Client: The target is the TfoX N-terminal domain-containing protein from Simiduia: MAQDQEFVTYVLAQLELASAVTGLPTKSHHHFNAASFSLGGDRVALIVNNTLFMHLNAEAVRRWLPDTQPLQPAGVSLDSQFYPVPLAWLGDIERLSDCLQSAISHTPCQKATA

The starting minibinder is: HEFNMEEIFEEELNKVAGGSLALKRKARFFMPDMIRMAKLILRKRGLSTSSSRGERVAKREMRKMIRKVLGL

This is the structural model for those sequences.
Amino acid sequence: MAQDQEFVTYVLAQLELASAVTGLPTKSHHHFNAASFSLGGDRVALIVNNTLFMHLNAEAVRRWLPDTQPLQPAGVSLDSQFYPVPLAWLGDIERLSDCLQSAISHTPCQKATA
Amino acid sequence: HEFNMEEIFEEELNKVAGGSLALKRKARFFMPDMIRMAKLILRKRGLSTSSSRGERVAKREMRKMIRKVLGL
């Protein structure tokens, strides 16, 4: 069955709102069977099969989704992958915001302090 | 005493949506989350929810969120 377009529209709107604290540009692609959301040029969410997947690093997964399997990666990067998030998170705008901010946190060049 | 976030939302909505009832209904569906985000933005910037600077920032950020949700 095709993805529920009202669901996708709602989730994309929630992601737009949750990204407001970052001040970074957003871009979304809404296709019949899938949608994606980019923040600051990084793809940070996917919506497929009526499920929101978010790009989470290992620390975020360990903290919030310890028993959740990611979308199966083809690559070798184990630091962050896309994970299905609980439906309850969609109505928790602050949780979504924390996840989006975590997703755009890159490993910086060497920190000045250790 | 905190400023009234619902009043701010409605004021900014009227500026963005004009007389369009359809746009107002769409934006109002997201009002609780927009208010939460406005409060979060103020907190992260160290701004009071009762100061005039905090109110100016809340109005600006609320208008931005309304425009984004409405596609304007």

Consultant: All structures and effects on binding here are computed, not measured.

Client: Does changing the binder's F to Y at position 30 and M to I at position 34 compromise recognition?

Consultant: No, predicted recognition improves, making this the running best. Both sit in helix 2. Y30 keeps the ring against target Y10, A13 and L17 but leaves Q14, while I34 still meets target L17. The contacts don't single out either substitution.

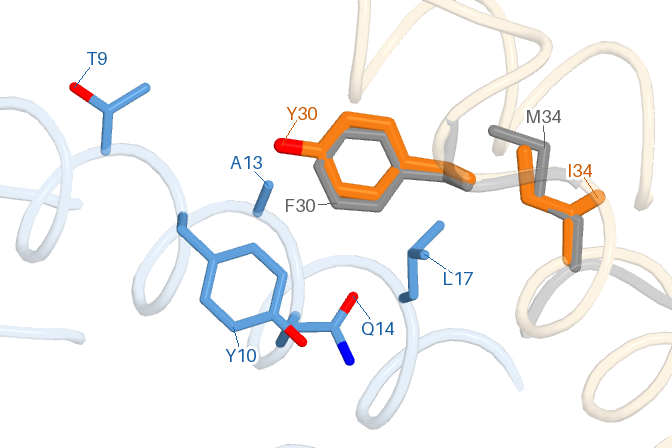
F to Y at position 30 and M to I at position 34, old side chains gray and new orange, with target Y10, A13 and L17 in blue. In every panel, a dashed line is a polar contact in that particular model; a bond that most other predictions lack is treated as absent in the text.

Client: Rate K to R at position 68 as positive, negative or null for affinity.

Consultant: Negative, by prediction. This helix 3 residue still touches target E16 but loses its salt bridge, suggesting that lysine's geometry matters as well as its charge.

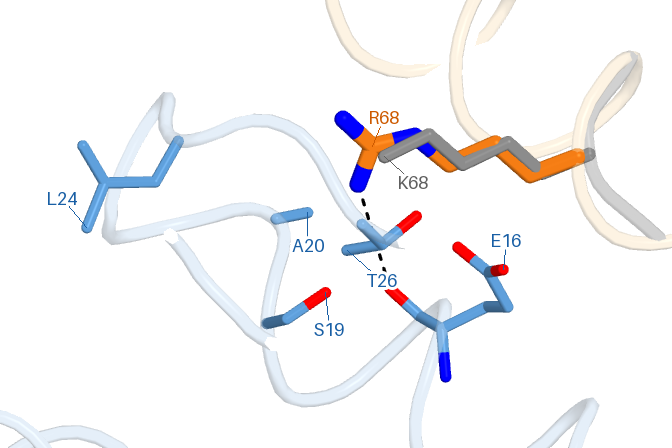
K to R at position 68, near target E16 and T26.

Client: Is binding worse or better with D to Y at position 33 and I to M at position 41?

Consultant: Predicted to be far worse. D33 hydrogen-bonds to target Q14, and I41 rests against target A20 and V21. The variant has no reliable placement, so its contacts cannot show which substitution hurts.

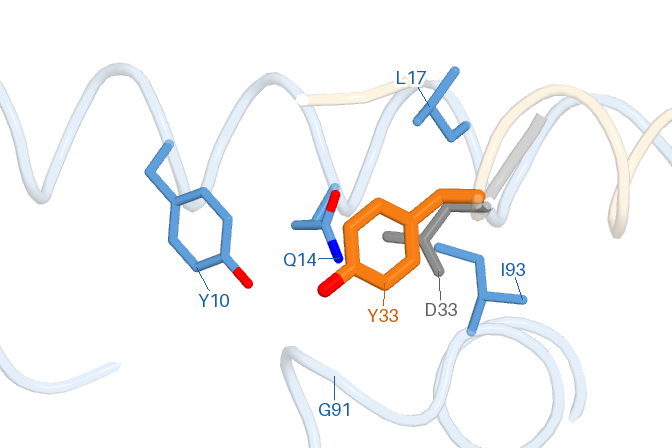
D to Y at position 33, near target Q14 and I93.

Client: Do L to H at position 40 and M to L at position 65 compromise recognition?

Consultant: Yes, severely in the model. L40 only grazes target S97, whereas H40 meets V21. On helix 3, L65 keeps target L17 but loses A20. Either change could be responsible, and a new salt bridge from binder R43 to target E94 does not compensate.

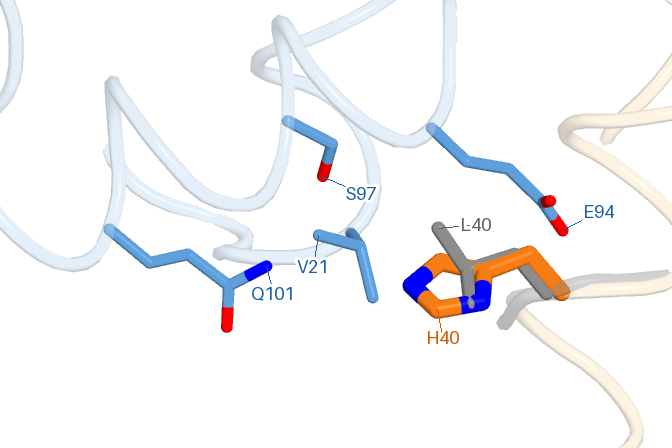
L to H at position 40, near target V21 and S97.

Client: How do D to N at position 33 and R to K at position 45 rate for affinity?

Consultant: Negative, as computed. N33 preserves the hydrogen bond to target Q14 and the contact with I93, and neither residue at binder position 45 steadily engages the target. The contacts leave the decline unexplained.

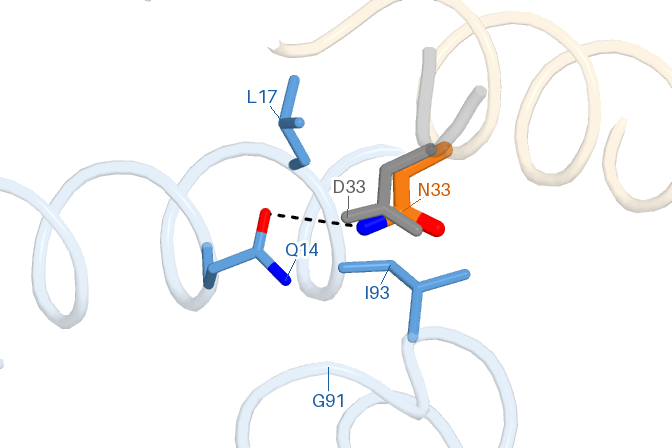
D to N at position 33, beside target Q14 and I93.

Client: Does binding get worse or better with M to A at position 37?

Consultant: Better, the prediction says, and this becomes the running best. Methionine reaches from helix 2 to target L17, A18, V21, I93 and S97, while alanine touches only L17. Binder L40 gains contact with target E94. Perhaps the smaller side chain lets the helix settle more comfortably.

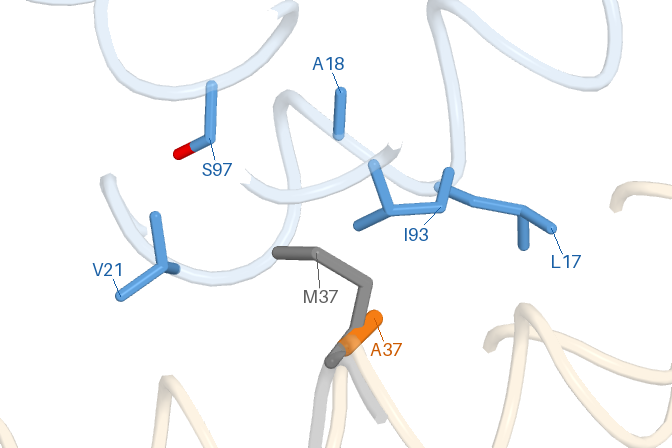
M to A at position 37, facing target L17, V21 and I93.

Client: Does R to D at position 36 compromise recognition?

Consultant: No, predicted recognition is about the same, so R36 stays. Both residues lie against target I93, suggesting that charge matters little here.

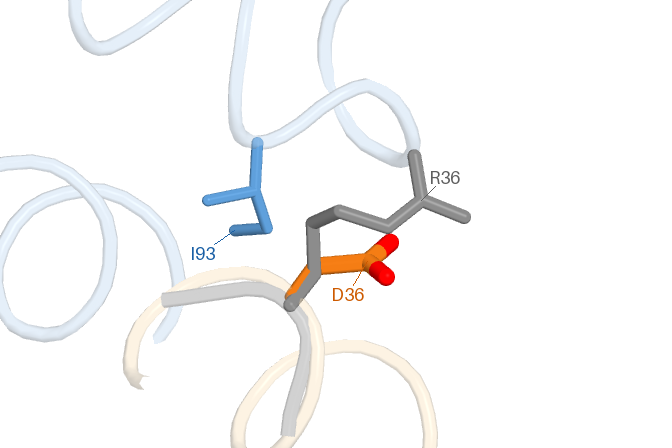
R to D at position 36, beside target I93.

Client: Rate M to F at position 65 for affinity.

Consultant: Strongly negative in the model. F65 still meets target L17 and A20, but binder Y30 and V69 both lose target L17. The rigid ring may disturb the surrounding fit.

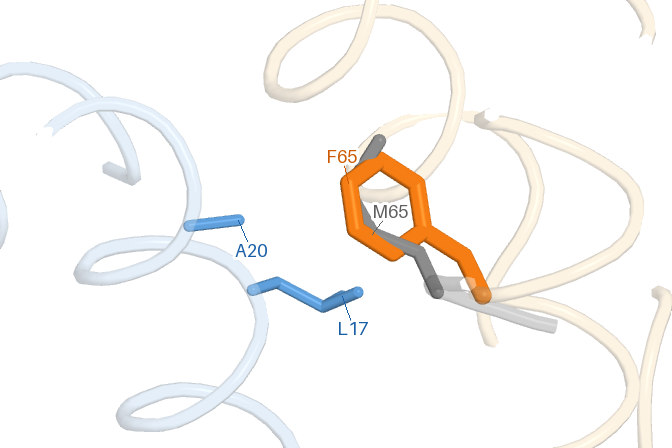
M to F at position 65, with target L17 and A20.

Client: Is binding worse or better with F to L at position 29 and D to Q at position 33?

Consultant: Expected to be much worse. L29 loses the aromatic contact with target Y10, and Q33 keeps target I93 but drops the hydrogen bond to Q14. Either loss could contribute.

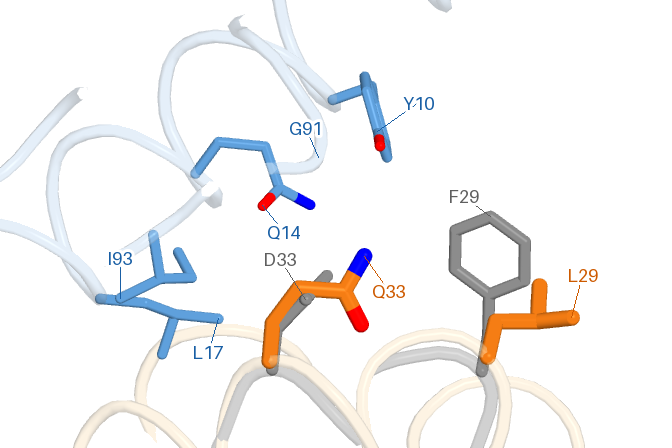
D to Q at position 33 and F to L at position 29, near target Y10 and Q14.

Client: Does A to R at position 37 compromise recognition?

Consultant: Yes, predicted recognition falls sharply. Alanine sits against target L17, whereas the arginine variant finds no dependable binding position. A long, charged side chain probably suits this hydrophobic patch poorly.

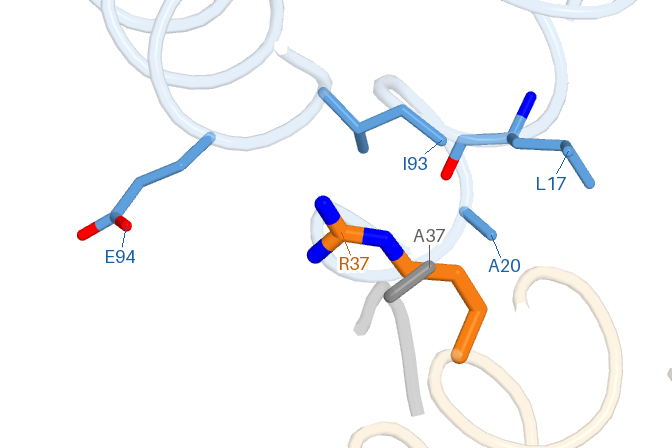
A to R at position 37, near target L17 and I93.

Client: How do Y to D at position 30 and K to H at position 68 rate?

Consultant: Strongly negative for predicted affinity, with the bound arrangement uncertain. The variant removes the ring covering target Y10, A13 and L17, along with the lysine that pairs with target E16 and hydrogen-bonds to T26. Their effects cannot be separated.

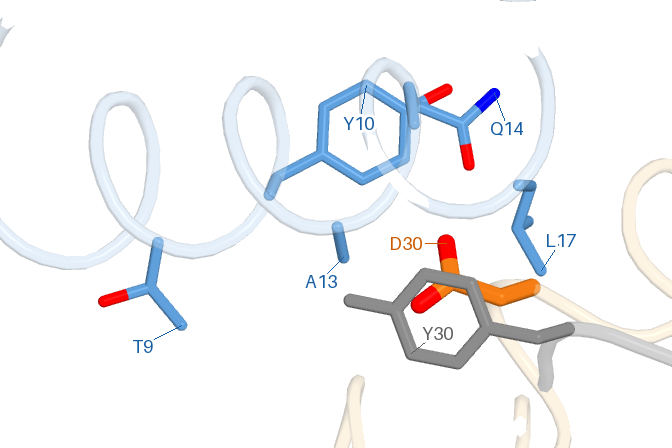
Y to D at position 30, near target Y10, A13 and L17.

Client: Is binding worse or better with Y to W at position 30 and K to F at position 44?

Consultant: Worse, as modelled. W30 trades target L17 for Q14. F44 still touches target V21, but its ring cannot supply lysine's hydrogen bond to that backbone. Binder D33 also loses its bond to target Q14, and binder M65 leaves target A20, hinting at a wider shift.

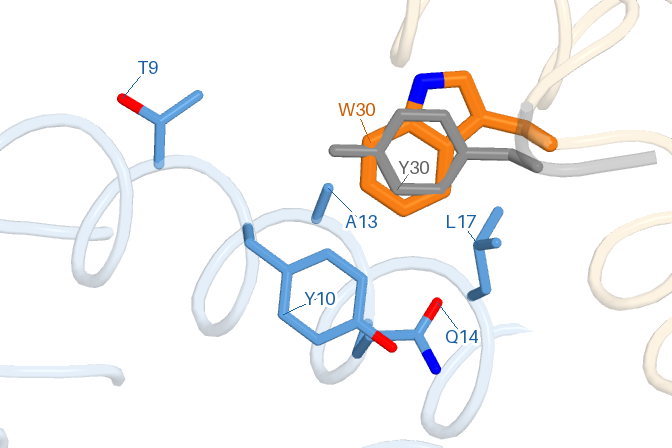
Y to W at position 30, with target Y10, Q14 and L17.

Client: Does A to E at position 37 compromise recognition?

Consultant: Yes, a large loss is predicted, and no trustworthy pose emerges. Both charges now fare badly beside target L17, plausibly because burying a bulky, charged group is costly.

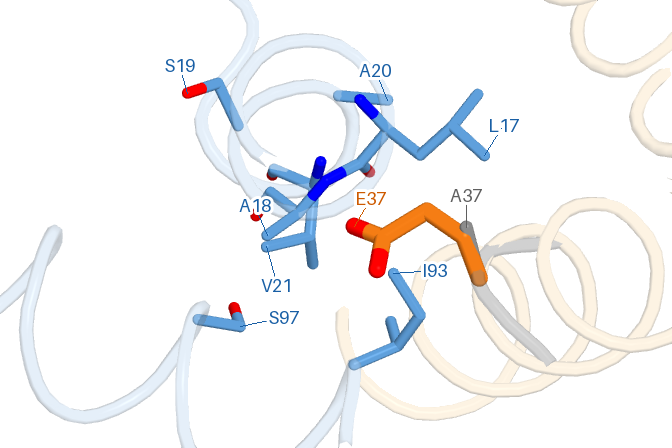
A to E at position 37, laid onto the earlier design's pose, near target L17, V21 and I93.

Client: Rate R to Q at position 36 with E to R at position 55.

Consultant: Null for predicted affinity, so neither is kept. Q36 maintains the contact with target I93, and binder position 55, in helix 3, has no lasting contact before or after.

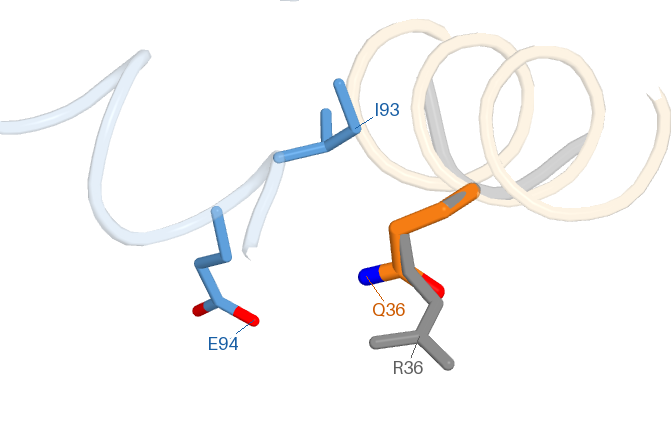
R to Q at position 36, near target I93 and E94.

Client: Is binding worse or better with R to K at position 36?

Consultant: Most likely neither, by prediction. Lysine also leans on target I93, which apparently accepts varied neighbours. The running best stands.

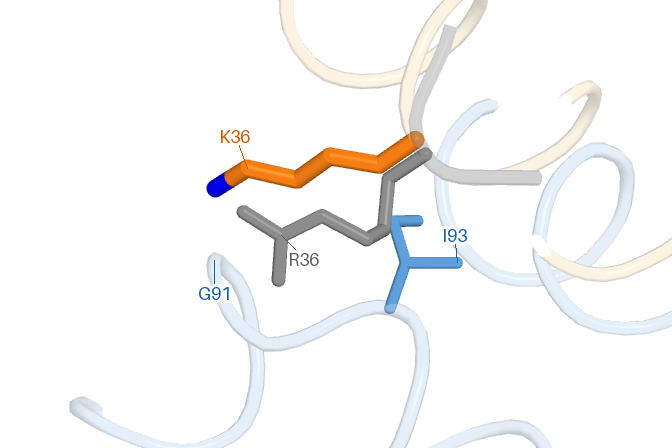
R to K at position 36, near target G91 and I93.

Client: Does M to L at position 65, alone, compromise recognition?

Consultant: No, modelled recognition is essentially unaffected, and M65 stays. Leucine keeps target L17 but loses A20, and binder Y30 slips off target L17. This casts suspicion on histidine at binder position 40 in the earlier pairing, although that variant still carried M37.

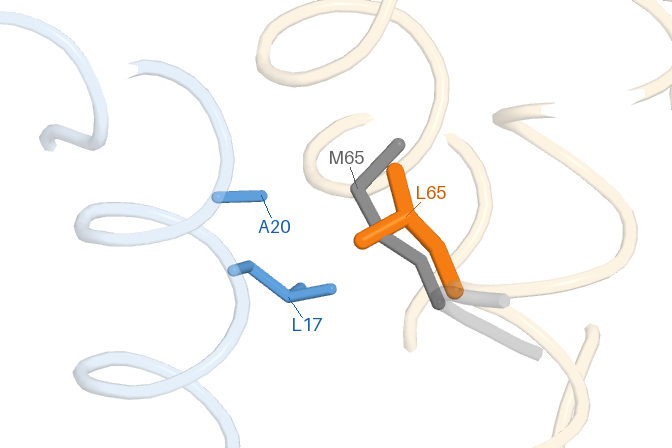
M to L at position 65, with target L17 and A20.

Client: Rate Y to L at position 30 with K to M at position 44.

Consultant: Strongly negative for computed affinity. L30 retains target Y10 but loses A13 and L17. M44 touches target V21 without the backbone hydrogen bond, and binder L40 loses target E94. Reduced coverage, the missing bond or both may be responsible.

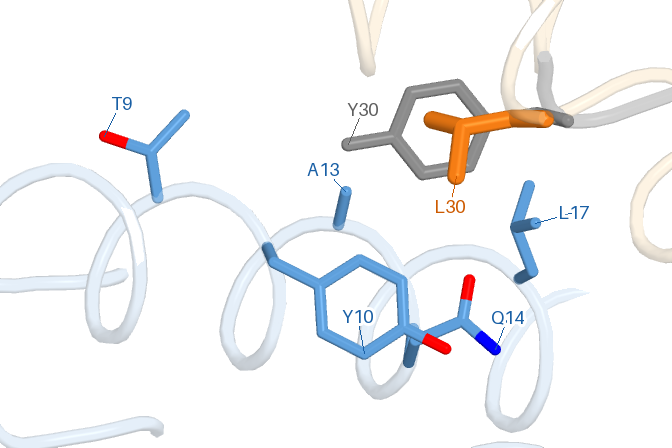
Y to L at position 30, near target Y10, A13 and L17.

Client: Does binding get worse or better with I to Y at position 41?

Consultant: Neither, in the model, so I41 stays. Tyrosine covers the same target A20 and V21, though binder M65 loses target A20. There seems to be room for a ring here.

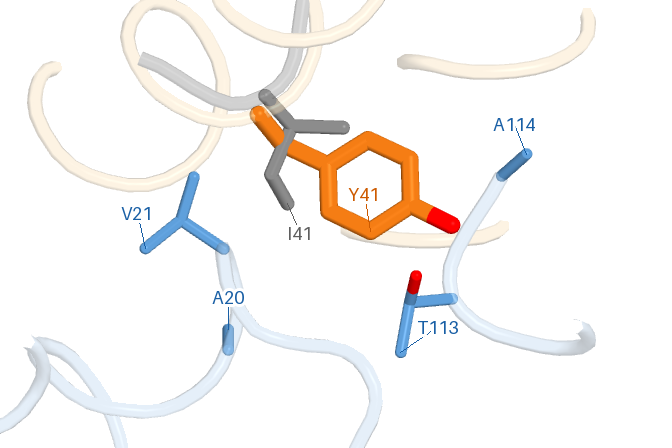
I to Y at position 41, beside target A20 and V21.

Client: Do A to T at position 37 and R to K at position 43 compromise recognition?

Consultant: Yes, predicted recognition weakens. Where alanine rests on target L17, threonine only brushes L17, A20, V21 and I93. K43 loses the salt bridge to target E94. Either a poorer fit or the lost charge pairing could explain it.

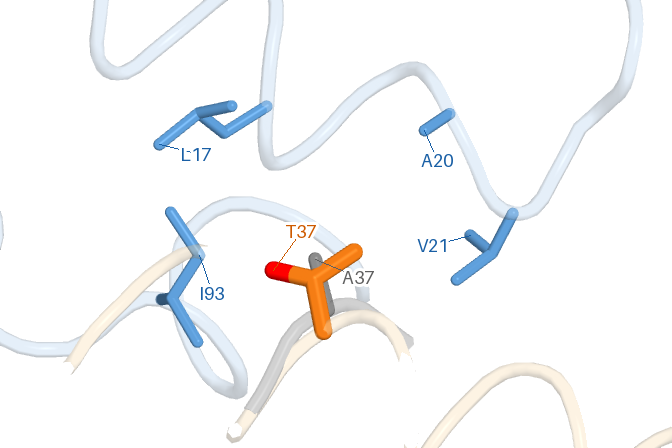
A to T at position 37, near target L17, A20, V21 and I93.

Client: Which design is best overall?

Consultant: The one combining F to Y at position 30, M to I at position 34 and M to A at position 37: HEFNMEEIFEEELNKVAGGSLALKRKARFYMPDIIRAAKLILRKRGLSTSSSRGERVAKREMRKMIRKVLGL

It is predicted to bind far better than the start, with a confidently modelled interface.

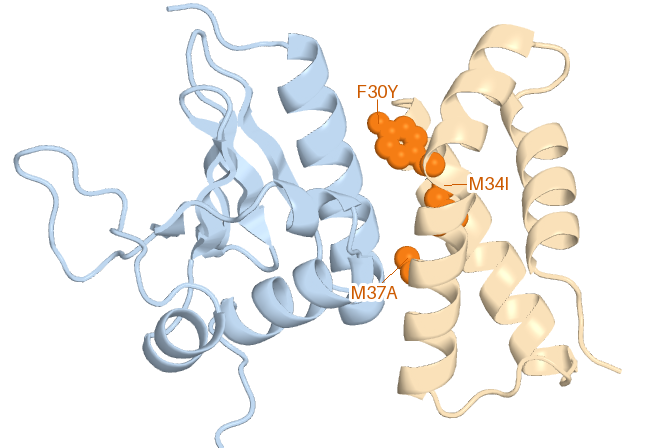
The final complex, target pale blue and binder pale orange, with side chains that differ from the start as orange spheres.

Client: What does this target want from a binder?

Consultant: The predictions favor hydrophobic coverage of the target helix running through Y10, A13, L17, A20 and V21. The binder supplies aromatic F29 and Y30, nonpolar I34, L40 and V69, and a small alanine at position 37. Position 41 accepts isoleucine or tyrosine, and position 65 methionine or leucine.

Around that core, the favored design pairs binder D33 with target Q14, R43 with target E94, K44 with the target's V21 backbone, and K68 with target E16 and T26. Of these binder residues, only K68 is substituted alone, so the others' roles are less certain. Position 36 tolerates either charge or none.

The predictions argue against long or charged residues at binder position 37, phenylalanine at 65 and arginine at 68. Paired substitutions also caution against removing the rings at 29 and 30 or disturbing the polar contacts around the core.